Interviewer: The target is a BolA family protein.
Target sequence: MPMQADEIEALLRESFPNAQIVVEGDDGVHMSAMVVDESFRGKNRVQQQRAVYAALKGKMDGPAGELHALALTTKAP
Starting design, VH and then VL: VH: EVQLVQSGAEVKEPGSSVKVSCKASGGDIFGYTISWVRQAPGQGLEWMGVIAPLYGKANYAQKFQGRVTITADESTTTVYMELSSLRSDDTALYYCARHEIVLAPGRRLSFLMEPWGQGTLVTVSS VL: AIRMTQSPSSLSASVGDRVTITCRASQSIGSKLNWYQQKPGKAPKVLIYGASNLQSGVPSRFSGSGSGTDFTLTISRLQPEDFATYYCQQSSLTYPSFGGGTKVEIK

The two are predicted to dock like this:
């Protein structure tokens, strides 16, 4: 079932309430996002990306996942 | 300065497979989306597919569906492209390229490919 | 898949000339259009992203314009180092595609 960009943003906002979040998608399945959050300060990019992945609460997991491709850019403000 | 370093040139027989590696020097590859693009002699750029290494998801151009597999190995921080059932018109220079996502005016995401690897020449003999 | 039609396929020009290269998408892509420069034996380099944004380190004689389906790369005063092949690229995440290229040669 396709996810809308606003649903993805809402999930991310739960974990990153004060972040700058931009989500775009071509077809509701292949998504890209930018997440800029203070919690990323002192983390390397892989750590930041994994935190964003965790915030999606399994929507990316396995073949049954609703969201297939998410390209991320993450940074501290 | 981040550089993408690819495995060396290969000469292959028709019907065989080739697997090209791509690894970052002076930076990260796994926190980025990675594309593979080829260029036959004297020809233009042809996008083959893309992987998001941390999610393990890949998308392929329809022309290569069924013959190309793009994978990532976190333990070696290496991305691979494998092309099977090679034929003479697969002779080309194969590039990996790292995607950068930037915020453009109007809160739009722009995707650009930089840096690129040095390219790997694959020659399929006849 | 979004087809990118780039014209001309080649052109000859002199140093100092204004050069214009066009790119047309088969459907609207908004501003998701990049321009790359490729010199012989080298990987492509980004010139313009998001239709009109100049990449860091690229000379200001390069500019991009357009949105929707029609896009233009302009070199206002061609320099000797600008003789190269130029590619447009629609920059979707899922299925990017390149134009056929424009070779800019010395007249």
Structures and effects on binding alike are computed, not measured: each call rests on how a structure prediction model judged the interface. Residues are numbered straight along each chain. The first trial makes one edit in CDR-H1 of VH, glycine 31 to glutamate. What does the glycine do beforehand?

Designer: Its backbone hydrogen-bonds to the target's Arg45. With glutamate there, the design is predicted to bind far more weakly, so the baseline stays as it was. The model no longer settles on a placement for the new residue. Opposite charges should attract, so charge alone doesn't account for this; the likelier problem is the added bulk where glycine has no side chain.

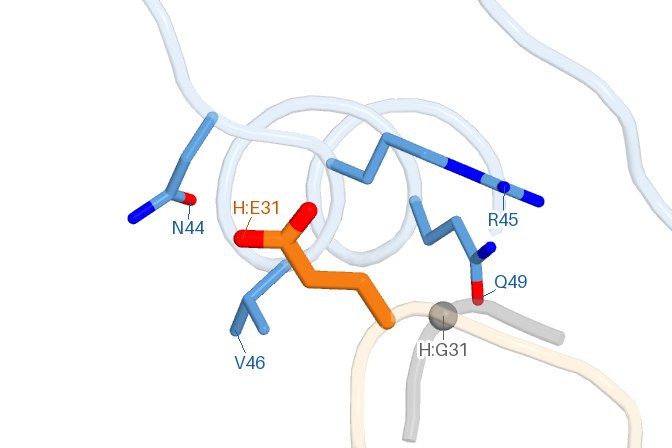
VH glycine 31 to glutamate near the target's Asn44, Arg45, Val46 and Gln49, with the old residue gray, the new one orange and the target's residues blue. Throughout, dashed lines are the polar contacts of just the one model drawn; the text follows the consensus of the predictions, so the two can differ.

Interviewer: The next trial combines three edits: alanine 52 to isoleucine in CDR-H2, phenylalanine 111 to tyrosine in CDR-H3, and leucine 93 to isoleucine in CDR-L3 of VL.

Designer: Ala52 only brushes the target's Leu70, Phe111 packs against Ser32, and VL Leu93 lies against Met31 and Ala71. Together the edits give a design that is predicted to bind more tightly, and all three carry forward into the baseline. Ile52 now packs on the target's Ala69 and Ala71. Tyr111 keeps its packing on Ser32 and adds hydrogen bonds to Glu24 and Ser32, while VL Ile93 keeps only Ala71. A larger greasy side chain at 52 and a polar group at 111 both plausibly help, but the trial can't divide the credit.

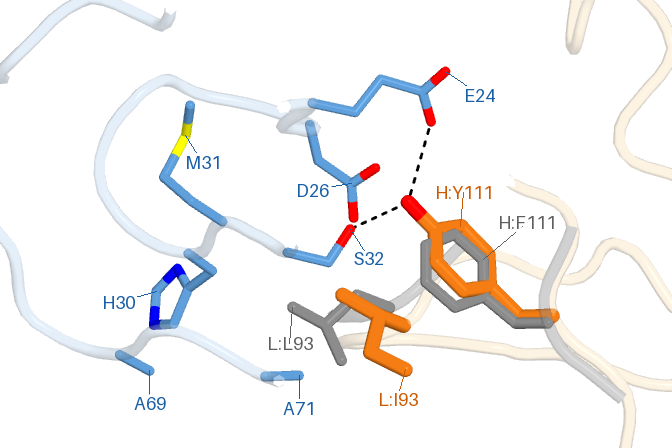
VL leucine 93 to isoleucine and VH phenylalanine 111 to tyrosine, with the target's Glu24, Asp26, His30, Met31, Ser32, Ala69 and Ala71.

Interviewer: Now a single edit in CDR-H2 of VH, tyrosine 55 to isoleucine. What would be given up?

Designer: Quite a lot on paper. Tyr55 hydrogen-bonds through its side chain to the backbone of the target's Met60 and His68, and packs on Met60, His68 and Ala69. Yet the isoleucine version is predicted to bind more tightly, and it becomes the baseline. Ile55 packs on the target's Tyr53 instead. The listed contacts don't explain the gain, since more are lost than made.

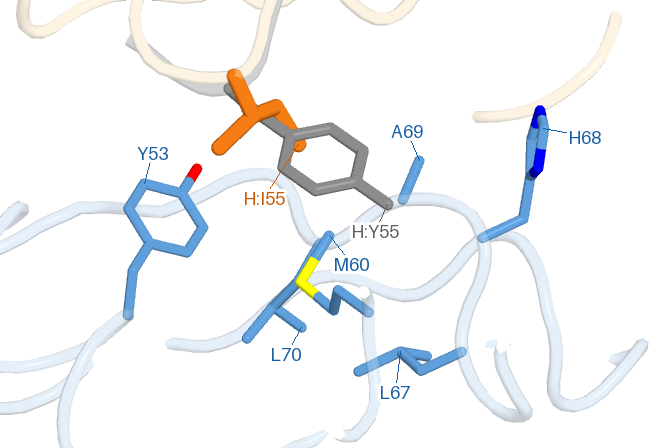
VH tyrosine 55 to isoleucine, with the target's Tyr53, Met60, Leu67, His68, Ala69 and Leu70.

Interviewer: Three VH edits follow: isoleucine 34 to valine in CDR-H1, and arginine 108 to histidine and methionine 113 to leucine in CDR-H3.

Designer: Ile34 and Met113 have no steady contact with the target, and Arg108 only grazes Glu24. This trial is predicted to bind about as tightly as the baseline, which is kept. Val34 and Leu113 still make no steady contact, and His108 touches Glu24 just as lightly. Residues that contribute little directly can probably be exchanged for similar ones at little cost.

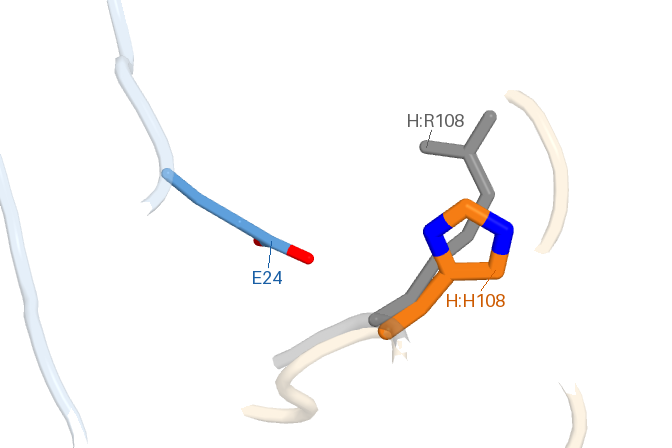
VH arginine 108 to histidine beside the target's Glu24.

Interviewer: Back to CDR-H1 for aspartate 28 to glutamate, on its own. Does a longer acid reach anything useful?

Designer: Asp28 sits at the edge, lightly touching the target's Arg45 and Val46. Predicted binding is essentially unchanged, and the edit is not carried forward. Glu28 grazes Asn44 as well as Arg45 and Val46, and VH Lys57 picks up a hydrogen bond to the backbone of His68. The charge is the same in both versions, which fits the small effect.

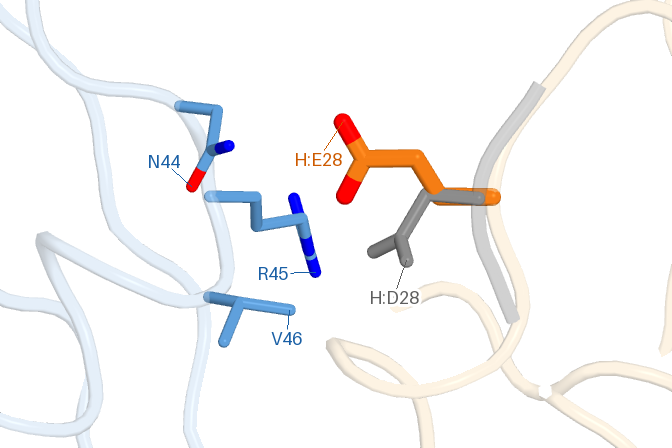
VH aspartate 28 to glutamate, with the target's Asn44, Arg45 and Val46.

Interviewer: The next trial reaches into both chains: isoleucine 101 to threonine and leucine 109 to tyrosine in CDR-H3, plus lysine 32 to leucine in CDR-L1 of VL.

Designer: All three are busy. Ile101 packs on the target's Ala71, Leu72 and Thr73. Leu109 packs on Val22, Glu24, Ser32 and Ala33, and its backbone hydrogen-bonds to Glu24. VL Lys32 forms a salt bridge with that same Glu24. The combination is predicted to bind far more weakly, so the baseline stands. Thr101 merely grazes Ala71 and Thr73, Tyr109 keeps only Glu24, and VL Leu32 has no steady contact. The whole pose shifts, and VH Leu103 loses its packing on Met34. Losing greasy contact at 101 and a charge pair at VL 32 could both contribute, but no edit is isolated.

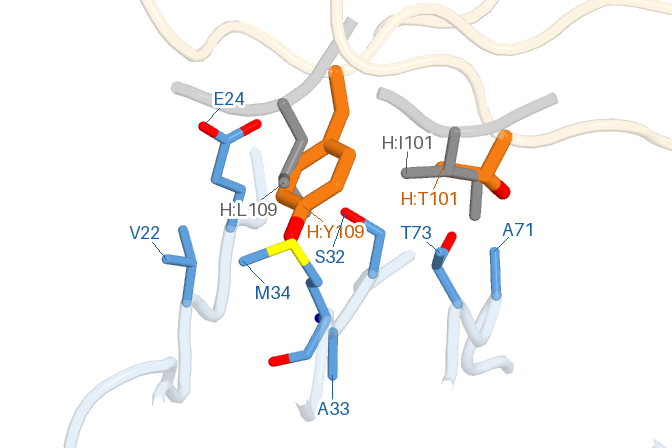
VH leucine 109 to tyrosine and isoleucine 101 to threonine, with the target's Val22, Glu24, Ser32, Ala33, Met34, Ala71 and Thr73.

Interviewer: Leucine 109 comes up again, this time to arginine, alongside threonine 33 to valine in CDR-H1 and asparagine 59 to glutamine in CDR-H2.

Designer: Leu109 has the same contacts as before, while Thr33 lightly touches the target's Ala71 and Asn59 lightly touches His30. This version, too, is predicted to bind far more weakly, and the baseline holds. The model can't place any of the three new residues reliably against the target. A charged side chain replacing a greasy one near Val22 and Ala33 may be part of the trouble, though the other two edits can't be cleared.

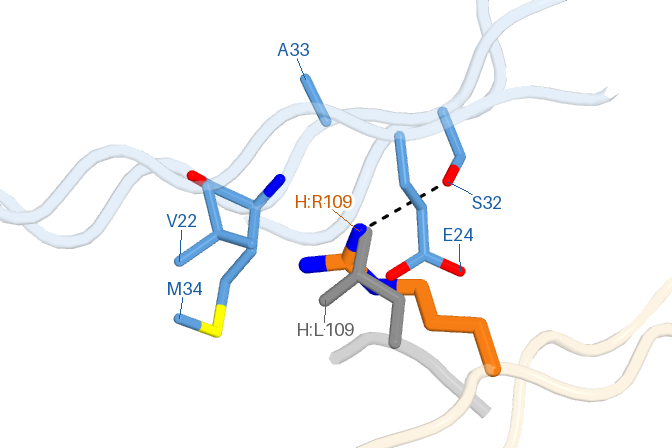
VH leucine 109 to arginine, with the target's Val22, Glu24, Ser32, Ala33 and Met34.

Interviewer: Next, aspartate 28 to glutamate and arginine 108 to histidine return, joined by phenylalanine 30 to leucine in CDR-H1.

Designer: Each touches the target only lightly: Asp28 at Arg45 and Val46, Phe30 at Val46, Arg108 at Glu24. The trial is predicted to bind about as tightly as the baseline, which doesn't move. Every one of those light contacts survives with the new side chain. At 30, one greasy residue replaces another, which probably suits a position next to a valine.

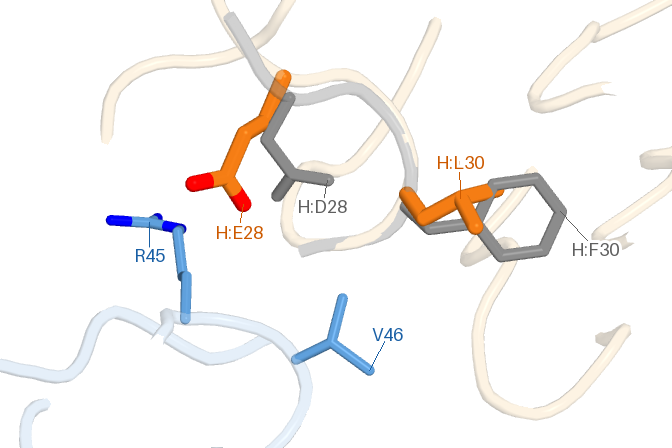
VH aspartate 28 to glutamate and phenylalanine 30 to leucine, with the target's Arg45 and Val46.

Interviewer: Another VH trio: aspartate 28 to asparagine, arginine 108 to glycine, and leucine 109 to isoleucine.

Designer: Asp28 and Arg108 are the light touches just described; Leu109 is the well-packed one. Predicted binding again comes out level with the baseline, and none of the edits is kept. Asn28 packs on the target's Val46, Gly108 makes no steady contact, and Ile109 still packs on Val22 and Glu24. Elsewhere there is a trade: VH Glu100 gains a salt bridge with Arg45, while the backbone bond from Gly31 to Arg45 and the one from Arg107 to the backbone of Ile21 disappear. Isoleucine is as greasy as leucine and similar in size, which may be why 109 accepts it.

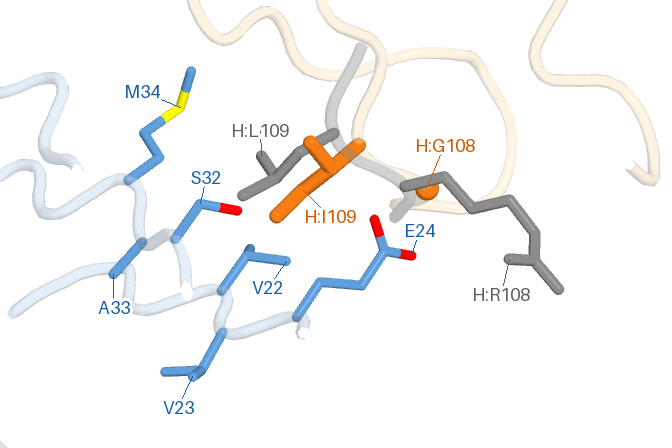
VH leucine 109 to isoleucine and arginine 108 to glycine, with the target's Val22, Val23, Glu24, Ser32, Ala33 and Met34.

Interviewer: Now phenylalanine 30 to leucine, tyrosine 32 to asparagine, and leucine 109 to tyrosine, all in VH.

Designer: Tyr32, in CDR-H1, packs on the target's Arg45; Phe30 and Leu109 are as before. The result is predicted to bind far more weakly, leaving the baseline in place. Asn32 hydrogen-bonds to Arg45 rather than packing on it, and Tyr109 holds on to Val22 and Glu24 but loses Ser32 and Ala33. VH Ile101 also loses its packing on Ala71 and Leu72. Leucine at 30 was harmless in an earlier trio, so suspicion falls on 32 and 109, where the shape and polarity both change. The trial doesn't separate them.

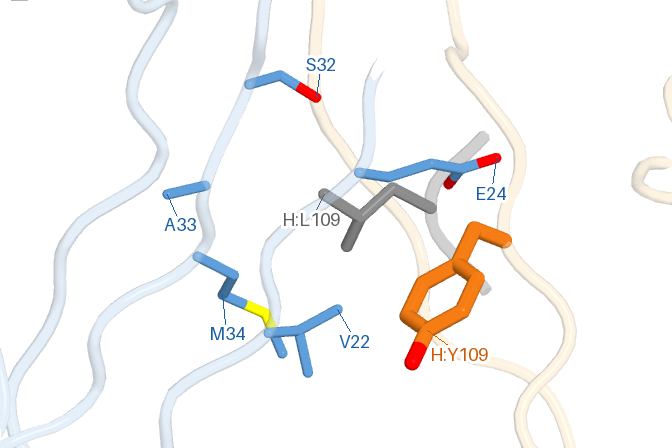
VH leucine 109 to tyrosine, with the target's Val22, Glu24, Ser32, Ala33 and Met34.

Interviewer: Arginine 108 to histidine is then tried alone.

Designer: Arg108 brushes the target's Glu24, nothing more. The single edit is predicted to bind about as tightly as the baseline, so it isn't adopted here. His108 brushes Glu24 in the same way. VL Ile93 gains packing on Asp26, while VH Arg107 loses its bond to the backbone of Ile21. The light contact at 108 probably leaves little to gain or lose.

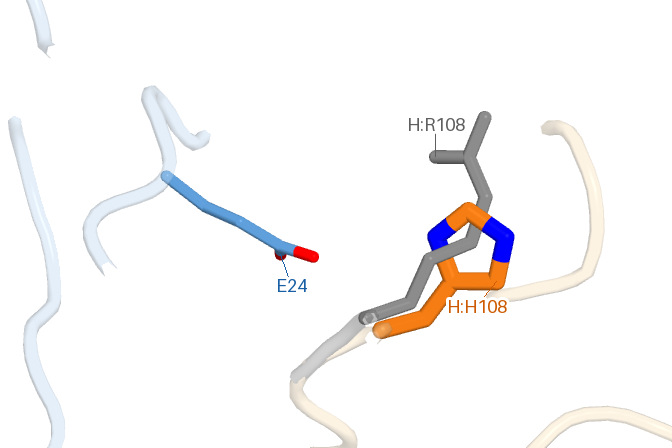
VH arginine 108 to histidine, shown alone beside the target's Glu24.

Interviewer: The following trial changes asparagine 59 to tyrosine, isoleucine 101 to serine, and tyrosine 111 to aspartate, again in VH.

Designer: Asn59 touches the target's His30 lightly, Ile101 packs on Ala71, Leu72 and Thr73, and Tyr111 packs on Ser32 while hydrogen-bonding to Glu24 and Ser32. Together the edits are predicted to bind far more weakly, and the baseline is retained. The pose shifts: Tyr59 grazes Gly65, Ser101 grazes Ala69, and Asp111 grazes His30. A small polar serine can't replace isoleucine's greasy contact, which is one likely cause among three edits.

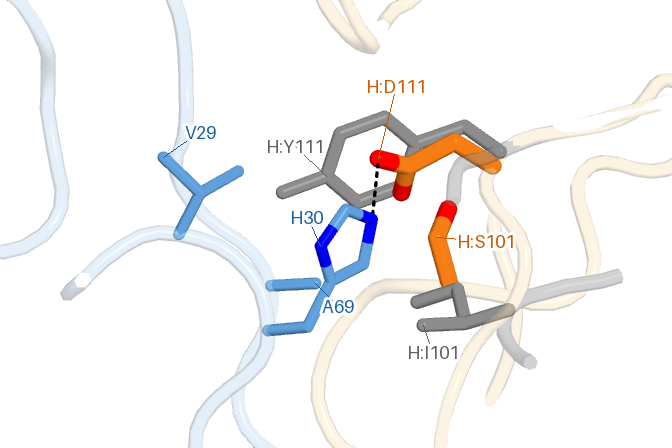
VH isoleucine 101 to serine and tyrosine 111 to aspartate, with the old binder laid onto the new pose and the target's Val29, His30 and Ala69.

Interviewer: A single VL edit next, threonine 94 to serine in CDR-L3.

Designer: Thr94 sits lightly against the target's Asp26 and His30. Predicted binding stays about the same, and so does the baseline. Ser94 nevertheless hydrogen-bonds to Asp26 through both backbone and side chain and packs on His30, and VH Asn59 gains a hydrogen bond to His30. Both residues carry a hydroxyl, so the swap is a mild one; why the added bonds bring no clear gain isn't evident from the contacts.

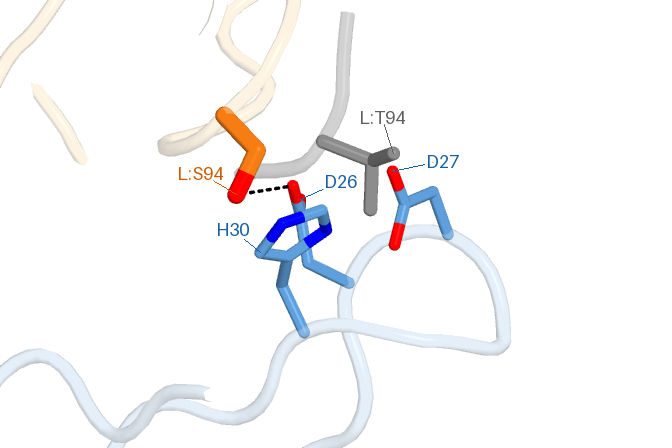
VL threonine 94 to serine, with the target's Asp26, Asp27 and His30.

Interviewer: And arginine 107 to serine in CDR-H3, alone?

Designer: The side chain of Arg107 hydrogen-bonds to the backbone of the target's Ile21. Without it the design is predicted to bind about as tightly, and the baseline is left alone. Ser107 only skims Val22 and Glu24. That bond also vanished in other trials without a change in predicted strength, so it probably contributes little.

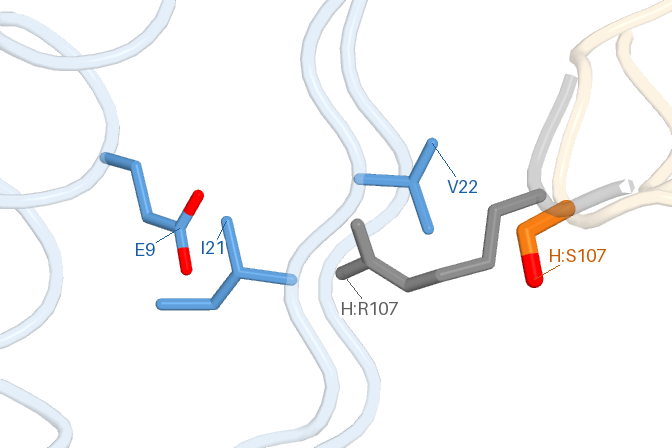
VH arginine 107 to serine, with the target's Glu9, Ile21 and Val22.

Interviewer: Three edits again: threonine 33 to tryptophan and isoleucine 101 to valine in VH, with lysine 32 to arginine in VL.

Designer: Thr33 barely meets the target's Ala71, Ile101 packs on Ala71, Leu72 and Thr73, and VL Lys32 pairs with Glu24. The trio is predicted to bind far more weakly, and the baseline remains. Trp33 packs on Ala69, Leu70 and Ala71, Val101 keeps Ala71 and Thr73, and VL Arg32 switches its salt bridge to Asp26. Ile52 loses Ala71, and Tyr111 loses its bond to Glu24. The large tryptophan may crowd its neighbors, but the contacts don't settle which edit does the harm.

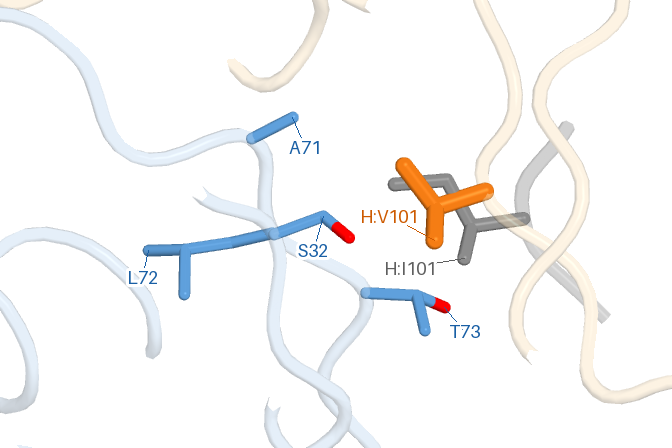
VH isoleucine 101 to valine, with the target's Ser32, Ala71, Leu72 and Thr73.

Interviewer: Glycine 31 is revisited, now to tyrosine, with arginine 108 to serine and tyrosine 111 to lysine.

Designer: In this baseline the backbone of Gly31 hydrogen-bonds to the target's Arg45 and Gln49. Arg108 skims Glu24, and Tyr111 bonds to Glu24 and Ser32. The new version is predicted to bind far more weakly, so the baseline continues. None of the three new residues gets a dependable placement. Bulk at 31 is a reasonable suspect, since glutamate failed there alone, but lysine at 111 could share the blame.

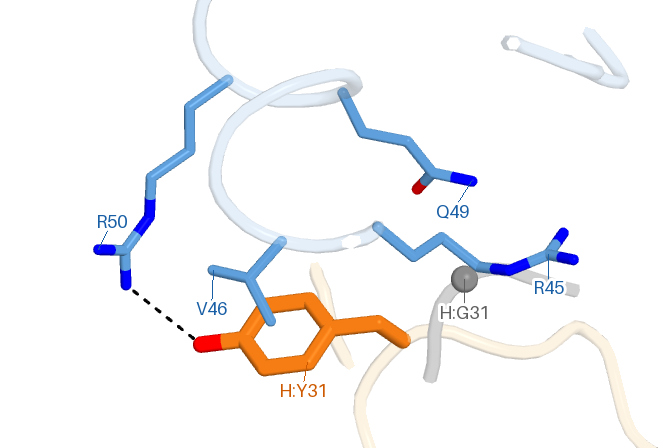
VH glycine 31 to tyrosine, with the target's Arg45, Val46, Gln49 and Arg50.

Interviewer: Next is leucine 54 to aspartate in CDR-H2, a lone edit.

Designer: Leu54 packs on the target's Val46 and Tyr53. With aspartate, the design is predicted to bind far more weakly, and the baseline is unchanged. Asp54 merely grazes Gln49 and Tyr53. A charged side chain is a poor stand-in for a greasy one beside Val46, and here no other edit confuses the reading.

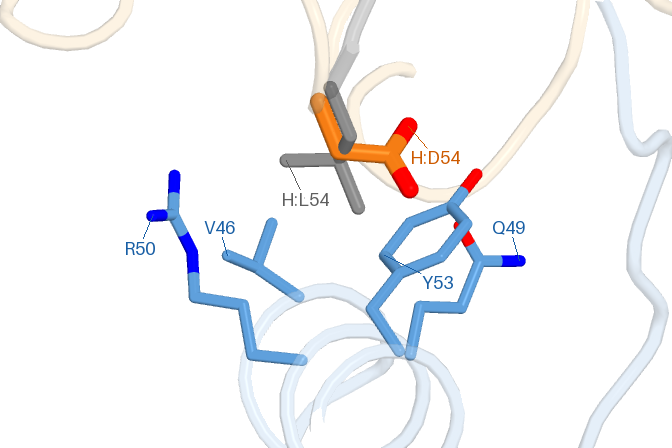
VH leucine 54 to aspartate, with the target's Val46, Gln49, Arg50 and Tyr53.

Interviewer: Then histidine 99 to isoleucine in CDR-H3, together with two edits already seen singly, arginine 108 to histidine and VL threonine 94 to serine.

Designer: His99 has no steady contact, Arg108 skims the target's Glu24, and VL Thr94 lightly touches Asp26 and His30. The trio is predicted to bind more tightly, and all three edits enter the baseline. Ile99 just touches Thr73, and VL Ser94 bonds to Asp26 through its backbone and packs on His30. VH Asp28 now packs on Val46 and Lys57 on Ala69, while Gly31 loses its bond to Arg45. The other two edits changed little alone, which points toward isoleucine 99, but it was never tested by itself and the edits may work jointly.

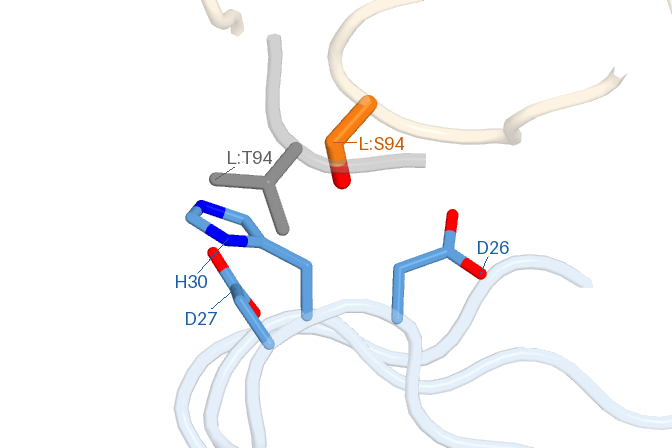
VL threonine 94 to serine in the trial with VH histidine 99 to isoleucine, with the target's Asp26, Asp27 and His30.

Interviewer: That was the last trial. Where does the design end up?

Designer: The last baseline is the overall best, and it is predicted to bind far more tightly than the start. It carries isoleucines at VH 52, 55 and 99, histidine at VH 108, tyrosine at VH 111, and isoleucine 93 and serine 94 in VL.
Final design, VH and then VL: VH: EVQLVQSGAEVKEPGSSVKVSCKASGGDIFGYTISWVRQAPGQGLEWMGVIIPLIGKANYAQKFQGRVTITADESTTTVYMELSSLRSDDTALYYCARIEIVLAPGRHLSYLMEPWGQGTLVTVSS VL: AIRMTQSPSSLSASVGDRVTITCRASQSIGSKLNWYQQKPGKAPKVLIYGASNLQSGVPSRFSGSGSGTDFTLTISRLQPEDFATYYCQQSSISYPSFGGGTKVEIK

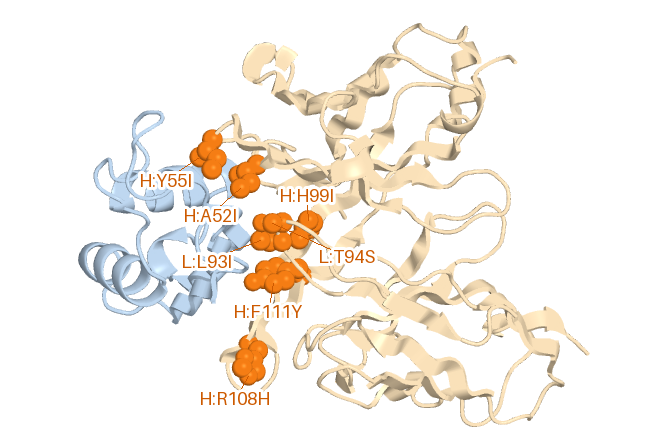
The whole final complex, with the target pale blue, the binder pale orange, and the side chains that differ from the start as orange spheres.

Interviewer: What does this target want from a binder?

Designer: The predictions favor greasy side chains at the core of the VH contact. Leucine at 54 faces Val46 and Tyr53, and aspartate there is clearly disfavored. Isoleucine at 55 is favored over tyrosine. Position 109 does well with leucine and tolerates isoleucine; tyrosine and arginine appeared only in trials that weakened predicted binding, always with other edits. The same caution covers 101, where isoleucine packs on Ala71, Leu72 and Thr73, and threonine, serine and valine were never tested alone.

Keep glycine at 31, since glutamate alone was costly and tyrosine fared no better in company. Tyrosine at 111 suits Glu24 and Ser32, and a lysine at VL 32 suits the acidic Glu24, though the evidence for both comes from combined edits. Isoleucine at 52 arrived in a favorable trio, so its own share is unknown.

There is freedom at VH 28, 107 and 108 and at VL 94, where the mild swaps tried changed little. Above all, the predictions advise against putting charge where Leu54 sits or bulk where Gly31 sits, and against judging an edit by its contacts alone: isoleucine 55 lost several and still came out ahead.